Substitutions in a nanobody against a Photorhabdus luminescens protein

The target is a protein, or one domain of it, from Photorhabdus luminescens subsp. laumondii TTO1 (genome segment 11/17): MSSKIIYINPNQSFEIFKHGNIIFPNGYPEAIIKNNGPAPIRVINYWAPPIGDYNQYNYIDVYPGETKTLLAPVNAVYFYKIIVTNLSPIYNTEIEVTSQFWNW

The starting nanobody, numbered sequentially along its chain, is: ELQLVESGGGLVQAGGSLTVSCAASGFTLSTYVTGWSRQAPGKERELVAYILPDGRTYYEDTVKGRFTISRDNAKNTLYLQMNSLKPEDTAMYYCARRRDDDPPSTYWGQGTQVTVSG

Here is the predicted structure of the unmutated complex.
Amino acid sequence: MSSKIIYINPNQSFEIFKHGNIIFPNGYPEAIIKNNGPAPIRVINYWAPPIGDYNQYNYIDVYPGETKTLLAPVNAVYFYKIIVTNLSPIYNTEIEVTSQFWNW
Amino acid sequence: ELQLVESGGGLVQAGGSLTVSCAASGFTLSTYVTGWSRQAPGKERELVAYILPDGRTYYEDTVKGRFTISRDNAKNTLYLQMNSLKPEDTAMYYCARRRDDDPPSTYWGQGTQVTVSG
């Protein structure tokens, strides 16, 4: 597993991971999200078929000082993405994202 | 303006055959991943078949061997030939183009109804 530090501006939504294959679906690993603060965040993952809209799978809200796990779909999917939103209109936030997908 | 217009749906008896068509305008069909999805009452829309720009085709398992996707580049038209139809194939059939950008906009047609009786 590897970690990345990401800084997110007020009200910003940021695509922290996007991956897919039109021919072969993949299993995706979970992500561990640590919020170093000071702003709360929402993390949402999505999946899509080879042709079709992205569908939300799960979400977590991670408040300053918390660490939570974003579970990935149990079935293989063709397209996958994770979007993080800073829920504060005024404060930046720093998060640490730990996952196997950083090694891909 | 991007448009996808399906036609050719209808009522057919089980075991029968039907071809649905999709006339595309506003883009060149053969340069995108395109395909067919269907939605039966009370069910989620499911991808049935798709074709790549290079011509490779892919099918959902329950239609493989019975359905054939093809295109006529001169007419900018996508086809789905459906053979050995079953009542379970009853659905609204939608022509679709793969999204190339981040907005999750749907590039769907209006659909054409296929009803399989018996």
């Amino acid at each position: 597993m590897s970690s990345k530090i990401i800084y997110i501006n007020p009200n910003q939504s940021f695509e922290i991971f996007k991956h897919g294959n039109i021919i072969f679906p993949n299993g995706y690993p979970e992500a561990i999200i640590k919020n170093n603060g000071p702003a709360p965040i929402r993390v949402i993952n999505y999946w899509a078929p080879p042709i079709g809209d992205y569908n939300q799978y799960n979400y977590i809200d991670v408040y300053p000082g918390e660490t939570k796990t974003l579970l990935a779909p149990v079935n293989a999917v063709y397209f996958y993405k994770i979007i993080v939103t800073n829920l504060s209109p005024i404060y930046n936030t720093e998060i640490e994202v730990t996952s196997q997908f950083w090694n891909w | 303006e991007l448009q996808l217009v399906e036609s050719g749906g209808g009522l057919v008896q089980a075991g029968g055959s039907l071809t649905v068509s999709c006339a595309a305008s506003g883009f060149t069909l053969s340069t995108y991943v395109t395909g067919w999805s269907r939605q039966a009452p009370g069910k989620e829309r499911e991808l049935v078949a798709y074709i790549l720009p290079d011509g490779r085709t892919y099918y959902e398992d329950t239609v493989k061997g019975r359905f054939t996707i093809s295109r006529d580049n001169a007419k900018n038209t996508l086809y789905l030939q459906m053979n050995s139809l079953k009542p379970e194939d009853t659905a609204m059939y939608y022509c679709a183009r793969r999204r190339d950008d981040d907005p999750p906009s749907t590039y769907w047609g209006q659909g054409t109804q296929v009803t399989v009786s018996g």

All structures and effects on binding described here are computed, not measured.

Variant 1. Arg98Leu and Pro103Ser alter the nanobody's CDR3, where Arg98 rests against target Ile22 and Phe79 and Pro103 has no stable contact. The variant is predicted to bind more weakly, so the starting design remains the parent sequence. No reliable bound arrangement emerges, and either substitution could be responsible.

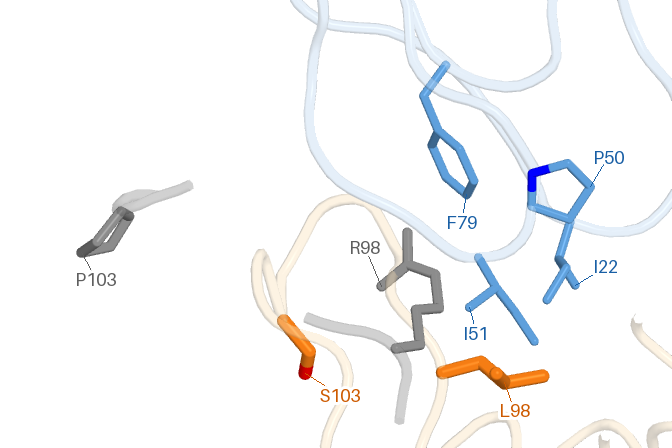
Arg98Leu and Pro103Ser with target Ile22, Pro50, Ile51 and Phe79, showing old side chains in gray, new ones in orange and target residues in blue. These views use one predicted model apiece and draw its polar contacts as dashes; the text goes by what most predictions agree on, which may be fewer bonds.

Variant 2. Arg99Asp reverses a CDR3 charge that has no regular partner, while Pro104Ser replaces a proline that grazes target Asp53. Predicted affinity is essentially unchanged, and neither substitution is kept. The new contacts are uncertain, but both original side chains seem to contribute little in this parent sequence.

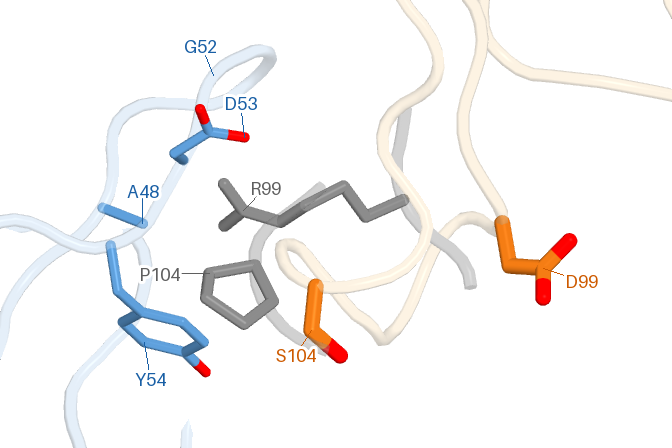
Pro104Ser and Arg99Asp with target Ala48, Gly52, Asp53 and Tyr54.

Variant 3. Arg98Phe changes the arginine beside target Ile22 and Phe79, and Asp102Arg replaces an aspartate that forms a salt bridge with target Lys18 while lying near the like-charged target Glu15. Predicted affinity decreases, and the pair is dropped. The variant cannot be placed with confidence, though a positive charge facing that lysine is a plausible cost, as is losing Arg98.

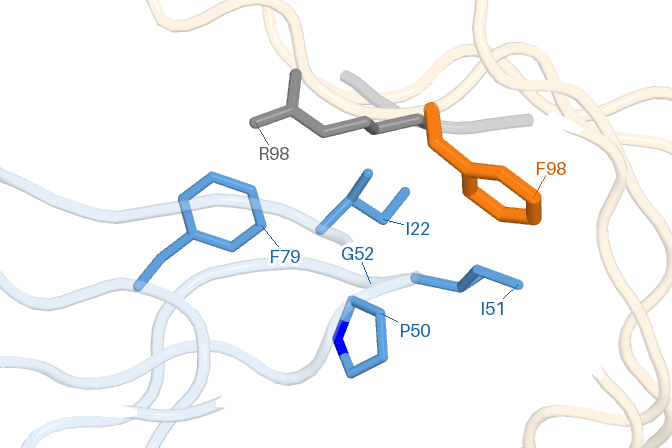
Arg98Phe with target Ile22, Pro50, Ile51 and Phe79.

Variant 4. Arg97Val replaces a CDR3 arginine that brushes target Ile51, and Pro103Gly removes a ring with no lasting contact. The modelled interface improves, and both substitutions enter the parent sequence. Val97 has no consistent partner, Gly103 lightly meets target Lys18, and framework Leu47 loses its packing against target Ile51. These contacts do not explain the gain; a more flexible CDR3 may settle more easily against the target.

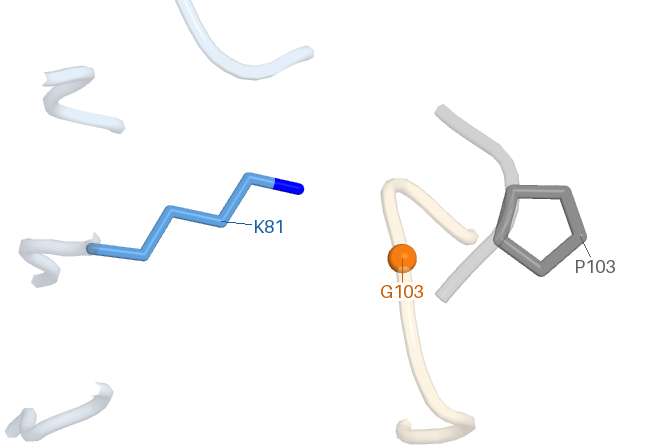
Pro103Gly with target Lys81.

Variant 5. Val33Gln alters a CDR1 valine lying against target Ile22 and Ile51. Tyr50Met replaces a CDR2 tyrosine that covers target Pro50 and Ile51 and hydrogen-bonds to the backbone of target Ile22. The variant is a far poorer predicted binder and is discarded. Its geometry is unresolved, but glutamine brings a polar amide to a hydrophobic patch, and methionine lacks both ring and hydroxyl, so either could hurt.

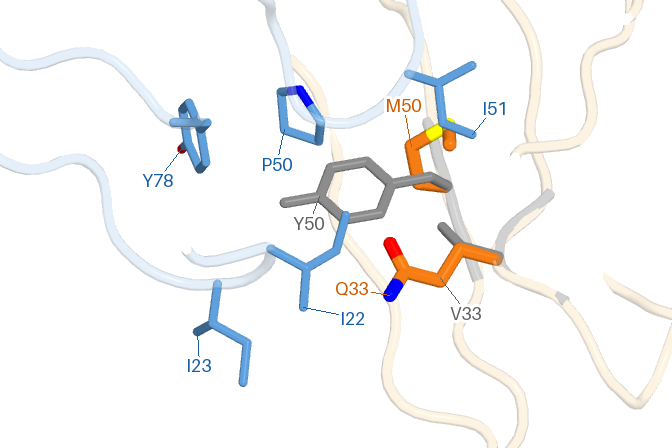
Tyr50Met and Val33Gln overlaid on the parent's pose, with target Ile22, Pro50 and Ile51.

Variant 6. Thr34Phe enlarges a CDR1 residue at the edge of target Ile51, and Pro104Tyr replaces a proline that now sits against target Tyr54. The variant is predicted to bind more weakly, and the parent sequence stands. With no dependable model of the complex, crowding by either new ring is only a possibility.

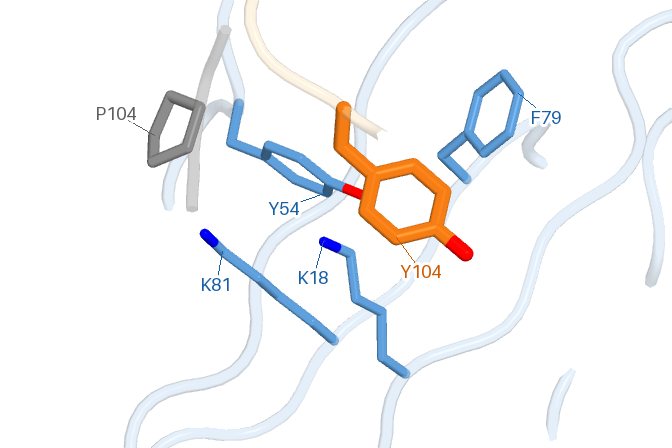
Pro104Tyr overlaid on the parent's pose, with target Lys18, Tyr54, Phe79 and Lys81.

Variant 7. Tyr58His changes a CDR2 ring that leans on target Ile23, and Asp101Thr changes a CDR3 residue whose backbone hydrogen-bonds to target Lys18. Predicted affinity decreases sharply, so neither is retained. The binding mode is unclear. Histidine may pack less well, or threonine, which could in principle keep a backbone bond, may reshape the loop.

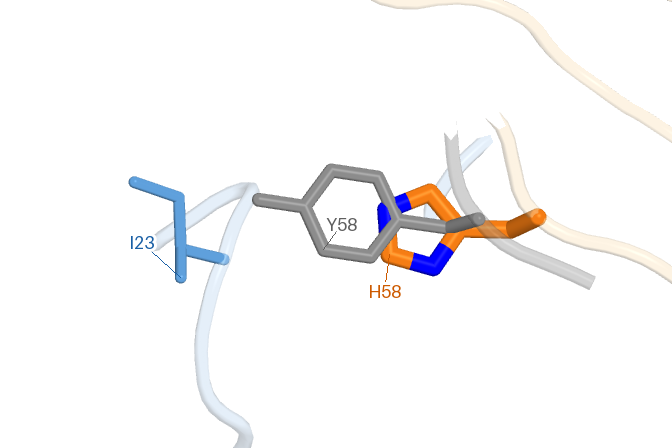
Tyr58His with target Ile23.

Variant 8. Leu52Gln replaces a CDR2 leucine touching target Ile22 and Ile23, and Pro104Ala removes the ring beside target Tyr54. The variant is predicted to bind much more weakly and is set aside. No trustworthy placement is found, but both substitutions reduce nonpolar surface at existing contacts, a likely source of the loss.

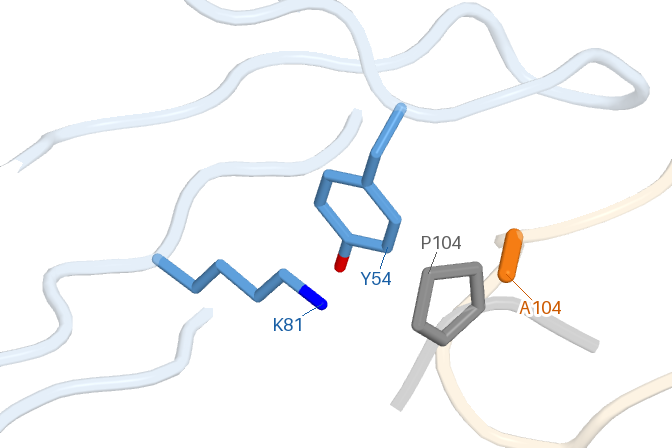
Pro104Ala with target Tyr54 and Lys81.

Variant 9. Tyr58Arg replaces the ring on target Ile23, while Thr106Ala trims a CDR3 threonine that lies against target Gly52 and hydrogen-bonds to its backbone. Predicted affinity increases, and both are carried forward. Arg58 and Ala106 only graze target Ile23 and Ile51, respectively, and Arg98 leaves target Phe79. However, Leu47 and Pro104 gain packing against target Ile51, and Pro104 forms a backbone-to-backbone hydrogen bond with target Gly52. A better-seated CDR3 may outweigh the lost contacts.

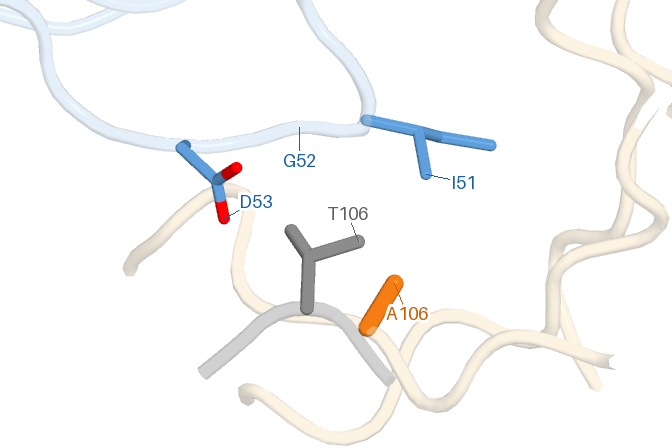
Thr106Ala with target Ile51, Gly52 and Asp53.

Variant 10. Arg98Tyr alters the arginine now spanning target Ile22 and Ile51. Pro104Ser replaces a proline nestled among target Ala48, Ile51, Gly52, Tyr54 and Phe79. The modelled interface deteriorates greatly, leaving the parent sequence as it is. The new contacts cannot be assigned. Pro104Ser is tolerated in variant 2, so either the proline matters more now that it is enclosed, or Arg98Tyr drives the loss.

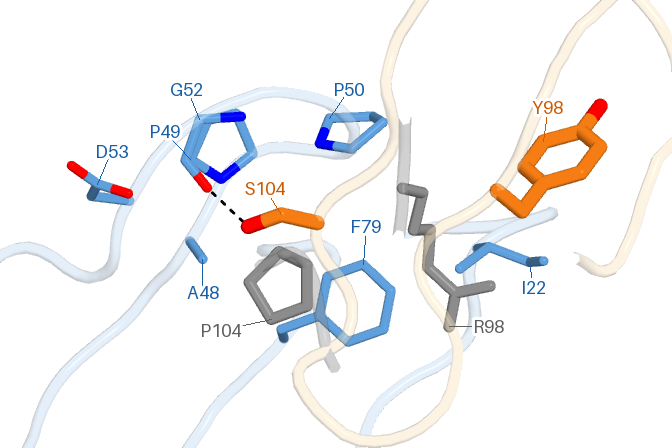
Pro104Ser and Arg98Tyr with target Ile22, Ala48, Gly52 and Phe79.

Variant 11. Ala96Leu enlarges a CDR3 residue that skims target Ile51, and Gly103Ala adds a methyl group at the fringe of target Tyr54 and Phe79. This is a poorer predicted binder and is not kept. Leu96 and Ala106 pack against target Ile51, and Ala103 brushes target Lys18 and Phe79. Meanwhile, Leu47 leaves target Pro50, and both the Tyr50 hydrogen bond and the Leu52 packing with target Ile22 disappear. Added bulk may shift the nanobody, gaining contacts locally at a cost elsewhere.

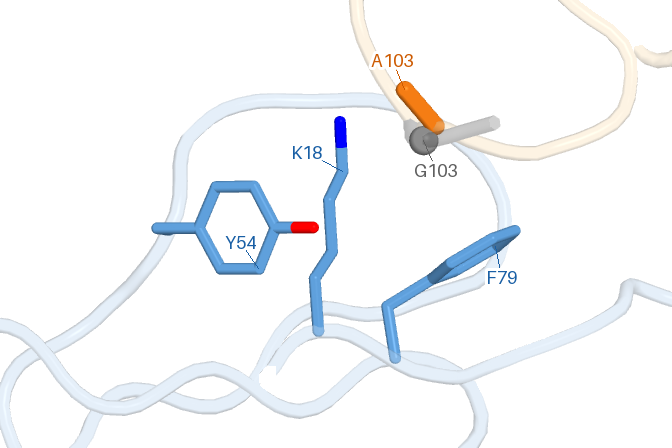
Gly103Ala with target Lys18, Tyr54 and Phe79.

Variant 12. Leu52Arg puts a charge where leucine meets target Ile22, and Arg58Gly removes a side chain that grazes target Ile23. Predicted affinity decreases, and both are dropped. Arg52 still reaches target Ile22, but Gly58 has no stable contact, Tyr50 loses its hydrogen bond, and framework Leu47 and Trp108 come away from target Ile51. A charge on this nonpolar surface, or a looser CDR2 backbone, could disturb the fit.

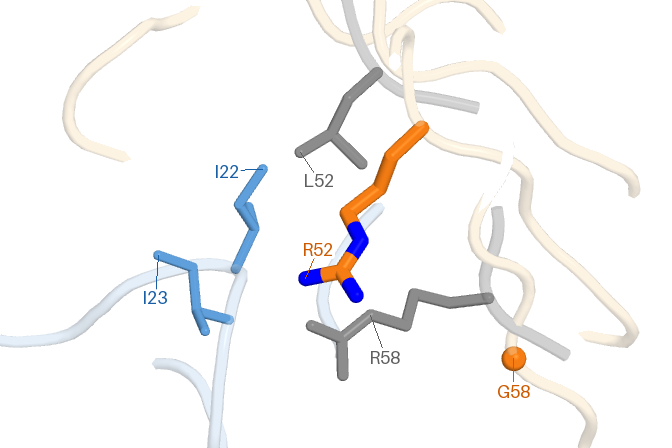
Leu52Arg and Arg58Gly with target Ile22 and Ile23.

Variant 13. Gly35Leu adds a side chain in CDR1, just within reach of target Ile51, and Gly103Arg adds one beside target Tyr54 and Phe79. The variant is predicted to bind far more weakly and is discarded. It has no well-defined bound position. Either glycine may provide room, or a backbone shape, that larger residues cannot.

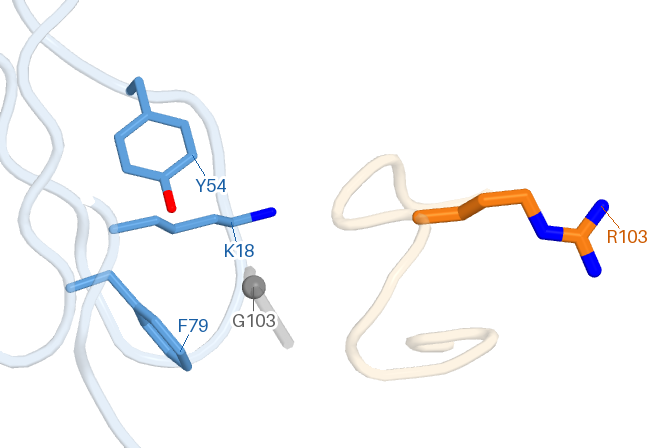
Gly103Arg overlaid on the parent's pose, with target Lys18, Tyr54 and Phe79.

Variant 14. Arg58Tyr restores tyrosine where arginine brushes target Ile23, and Arg98Ile shortens the side chain across target Ile22 and Ile51. Predicted affinity decreases steeply, and the parent sequence is retained. The complex is too uncertain to interpret, but suspicion falls on Arg98Ile, since every variant lacking Arg98 so far fares worse.

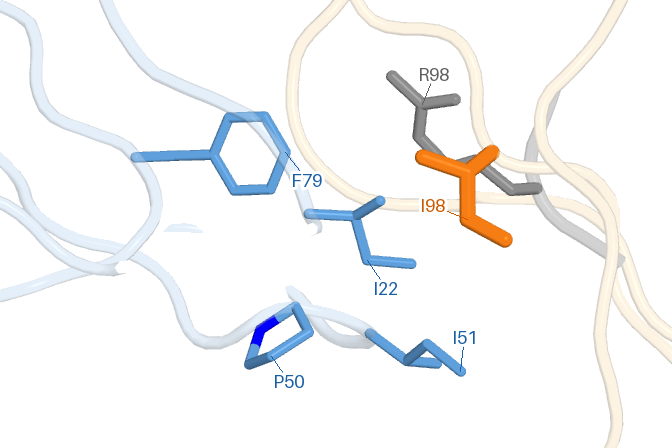
Arg98Ile with target Ile22, Pro50, Ile51 and Phe79.

Variant 15. Gly35Phe places a ring where glycine skims target Ile51, and Arg56Met neutralizes a CDR2 residue in light contact with target Ile23. The result is a much poorer predicted binder, and neither is adopted. No convincing pose emerges, although this and variant 13 both fit a shortage of space at nanobody position 35.

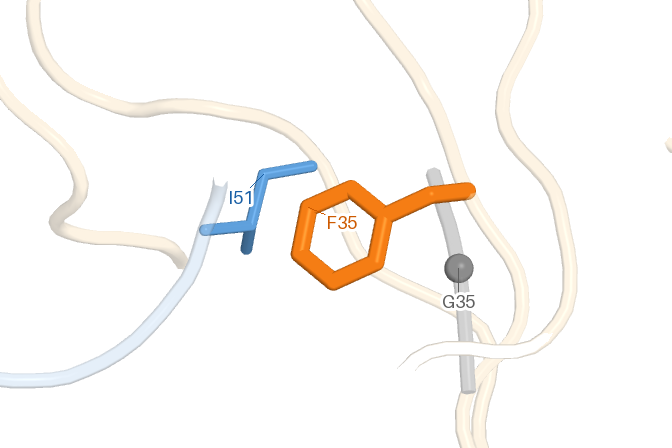
Gly35Phe with target Ile51.

Variant 16. Arg98Ile, at the contact with target Ile22 and Ile51, is paired with Asp100Ser, at a CDR3 residue that grazes target Lys18. The modelled interface deteriorates severely, and the pair is dropped. The contacts are again indeterminate. Hydrophobicity alone seems insufficient at nanobody position 98, where arginine's reach or charge may matter, though losing Asp100 could also contribute.

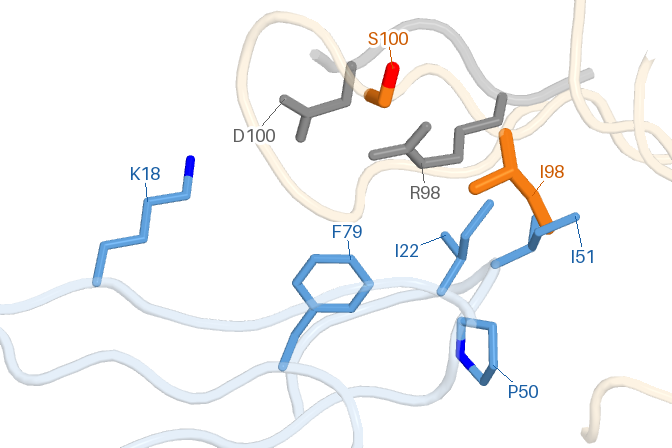
Arg98Ile and Asp100Ser overlaid on the parent's pose, with target Lys18, Ile22, Ile51 and Phe79.

Variant 17. Gly35Ala changes the glycine bordering target Ile51, and Gly103Tyr the one bordering target Tyr54 and Phe79. Predicted affinity decreases greatly, so both glycines stay. Ala35 packs against target Ile51 and Tyr103 against target Lys18, but Pro104 withdraws from target Ile51 and Gly52, and Trp108 from target Ile51. The added side chains appear to displace more useful contacts.

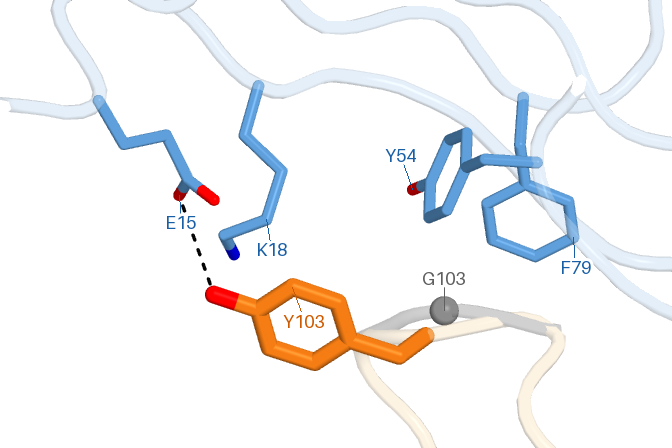
Gly103Tyr with target Glu15, Lys18, Tyr54 and Phe79.

Variant 18. Leu52Phe enlarges the residue on target Ile22, and Arg99Lys conserves a charge with no regular partner. Predicted affinity stays about level, and the parent sequence is unchanged. Phe52 moves to target Pro50 and Tyr78, framework Arg45 forms a salt bridge with target Asp53, Arg98 hydrogen-bonds to the backbone of target Pro50, and Ala106 meets target Ile51. These gains seem to be offset by losing the Leu47 packing and the Tyr50 hydrogen bond.

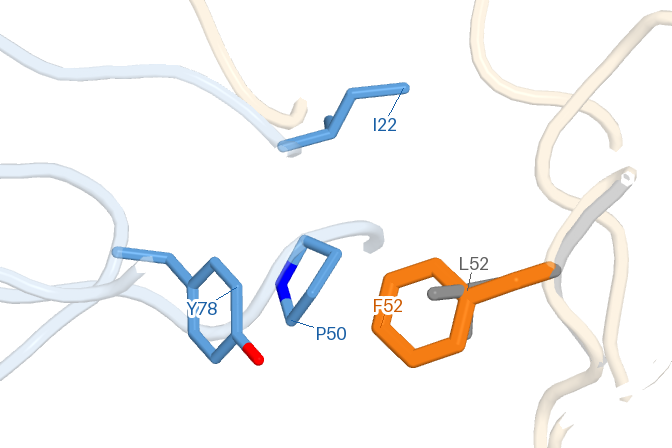
Leu52Phe with target Ile22, Pro50 and Tyr78, the parent overlaid on the variant's pose.

Variant 19. Thr31Ser trims a CDR1 residue with no stable contact, and Arg58Tyr replaces the arginine that brushes target Ile23. The variant is predicted to bind more tightly, and both are kept. Neither new residue contacts the target consistently. Instead, Val33 and Leu52 gain packing against target Pro50, and Pro53 against target Ile22, while Leu47 leaves target Pro50 and Ile51 and Tyr50 loses its hydrogen bond. The benefit appears indirect and cannot be assigned to either substitution.

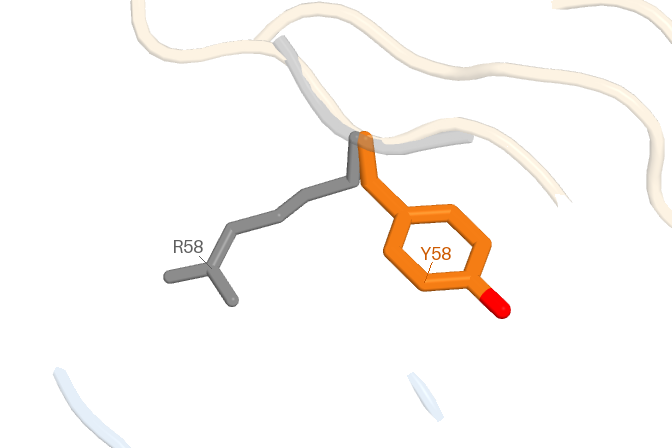
Arg58Tyr with the parent overlaid on the variant's pose and no target residue close enough to draw.

Variant 19 is the best design overall, differing from the start by Thr31Ser, Arg97Val, Pro103Gly and Thr106Ala. It is a far better predicted binder than the starting nanobody, and its interface is modelled with moderate confidence. Its sequence is: ELQLVESGGGLVQAGGSLTVSCAASGFTLSSYVTGWSRQAPGKERELVAYILPDGRTYYEDTVKGRFTISRDNAKNTLYLQMNSLKPEDTAMYYCAVRRDDDGPSAYWGQGTQVTVSG

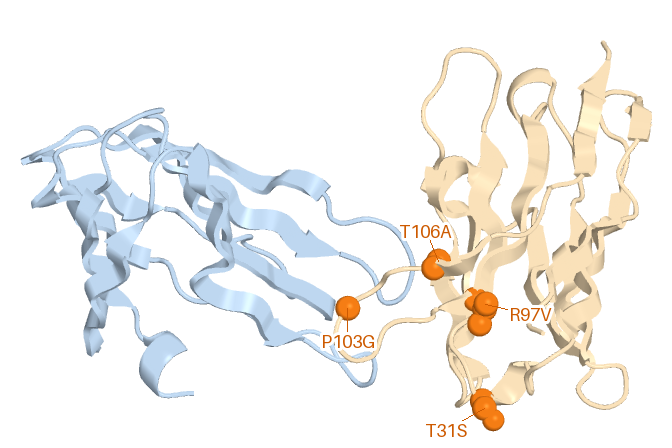
The final complex, with the target in pale blue, the nanobody in pale orange and side chains that differ from the start as orange spheres.

The predictions favor a binder that covers the hydrophobic loop residues Ile22, Pro50 and Ile51 of the target. The nanobody does so with compact Val33, aromatic Tyr50, nonpolar Leu52 and Pro53, the long side chain of Arg98 and small Ala106. Its Pro104 fits among target Ala48, Ile51, Tyr54 and Phe79 and makes a backbone hydrogen bond with target Gly52. Around this core, the models place complementary polar groups: Asp102 opposite target Lys18, Arg45 opposite target Asp53, and Arg56 at the backbone of target Ile23.

Because the substitutions come in pairs, preferences at single positions remain inferences. On the nanobody, the predictions favor glycine at 35 and 103, arginine at 98 and a hydrophobic residue at 52, while 58 accommodates tyrosine or arginine. They disfavor polar side chains at 33 and 52, losing the ring at 50, extra bulk at 96, a positive charge at 102, and replacing Pro104 once it is seated against the target.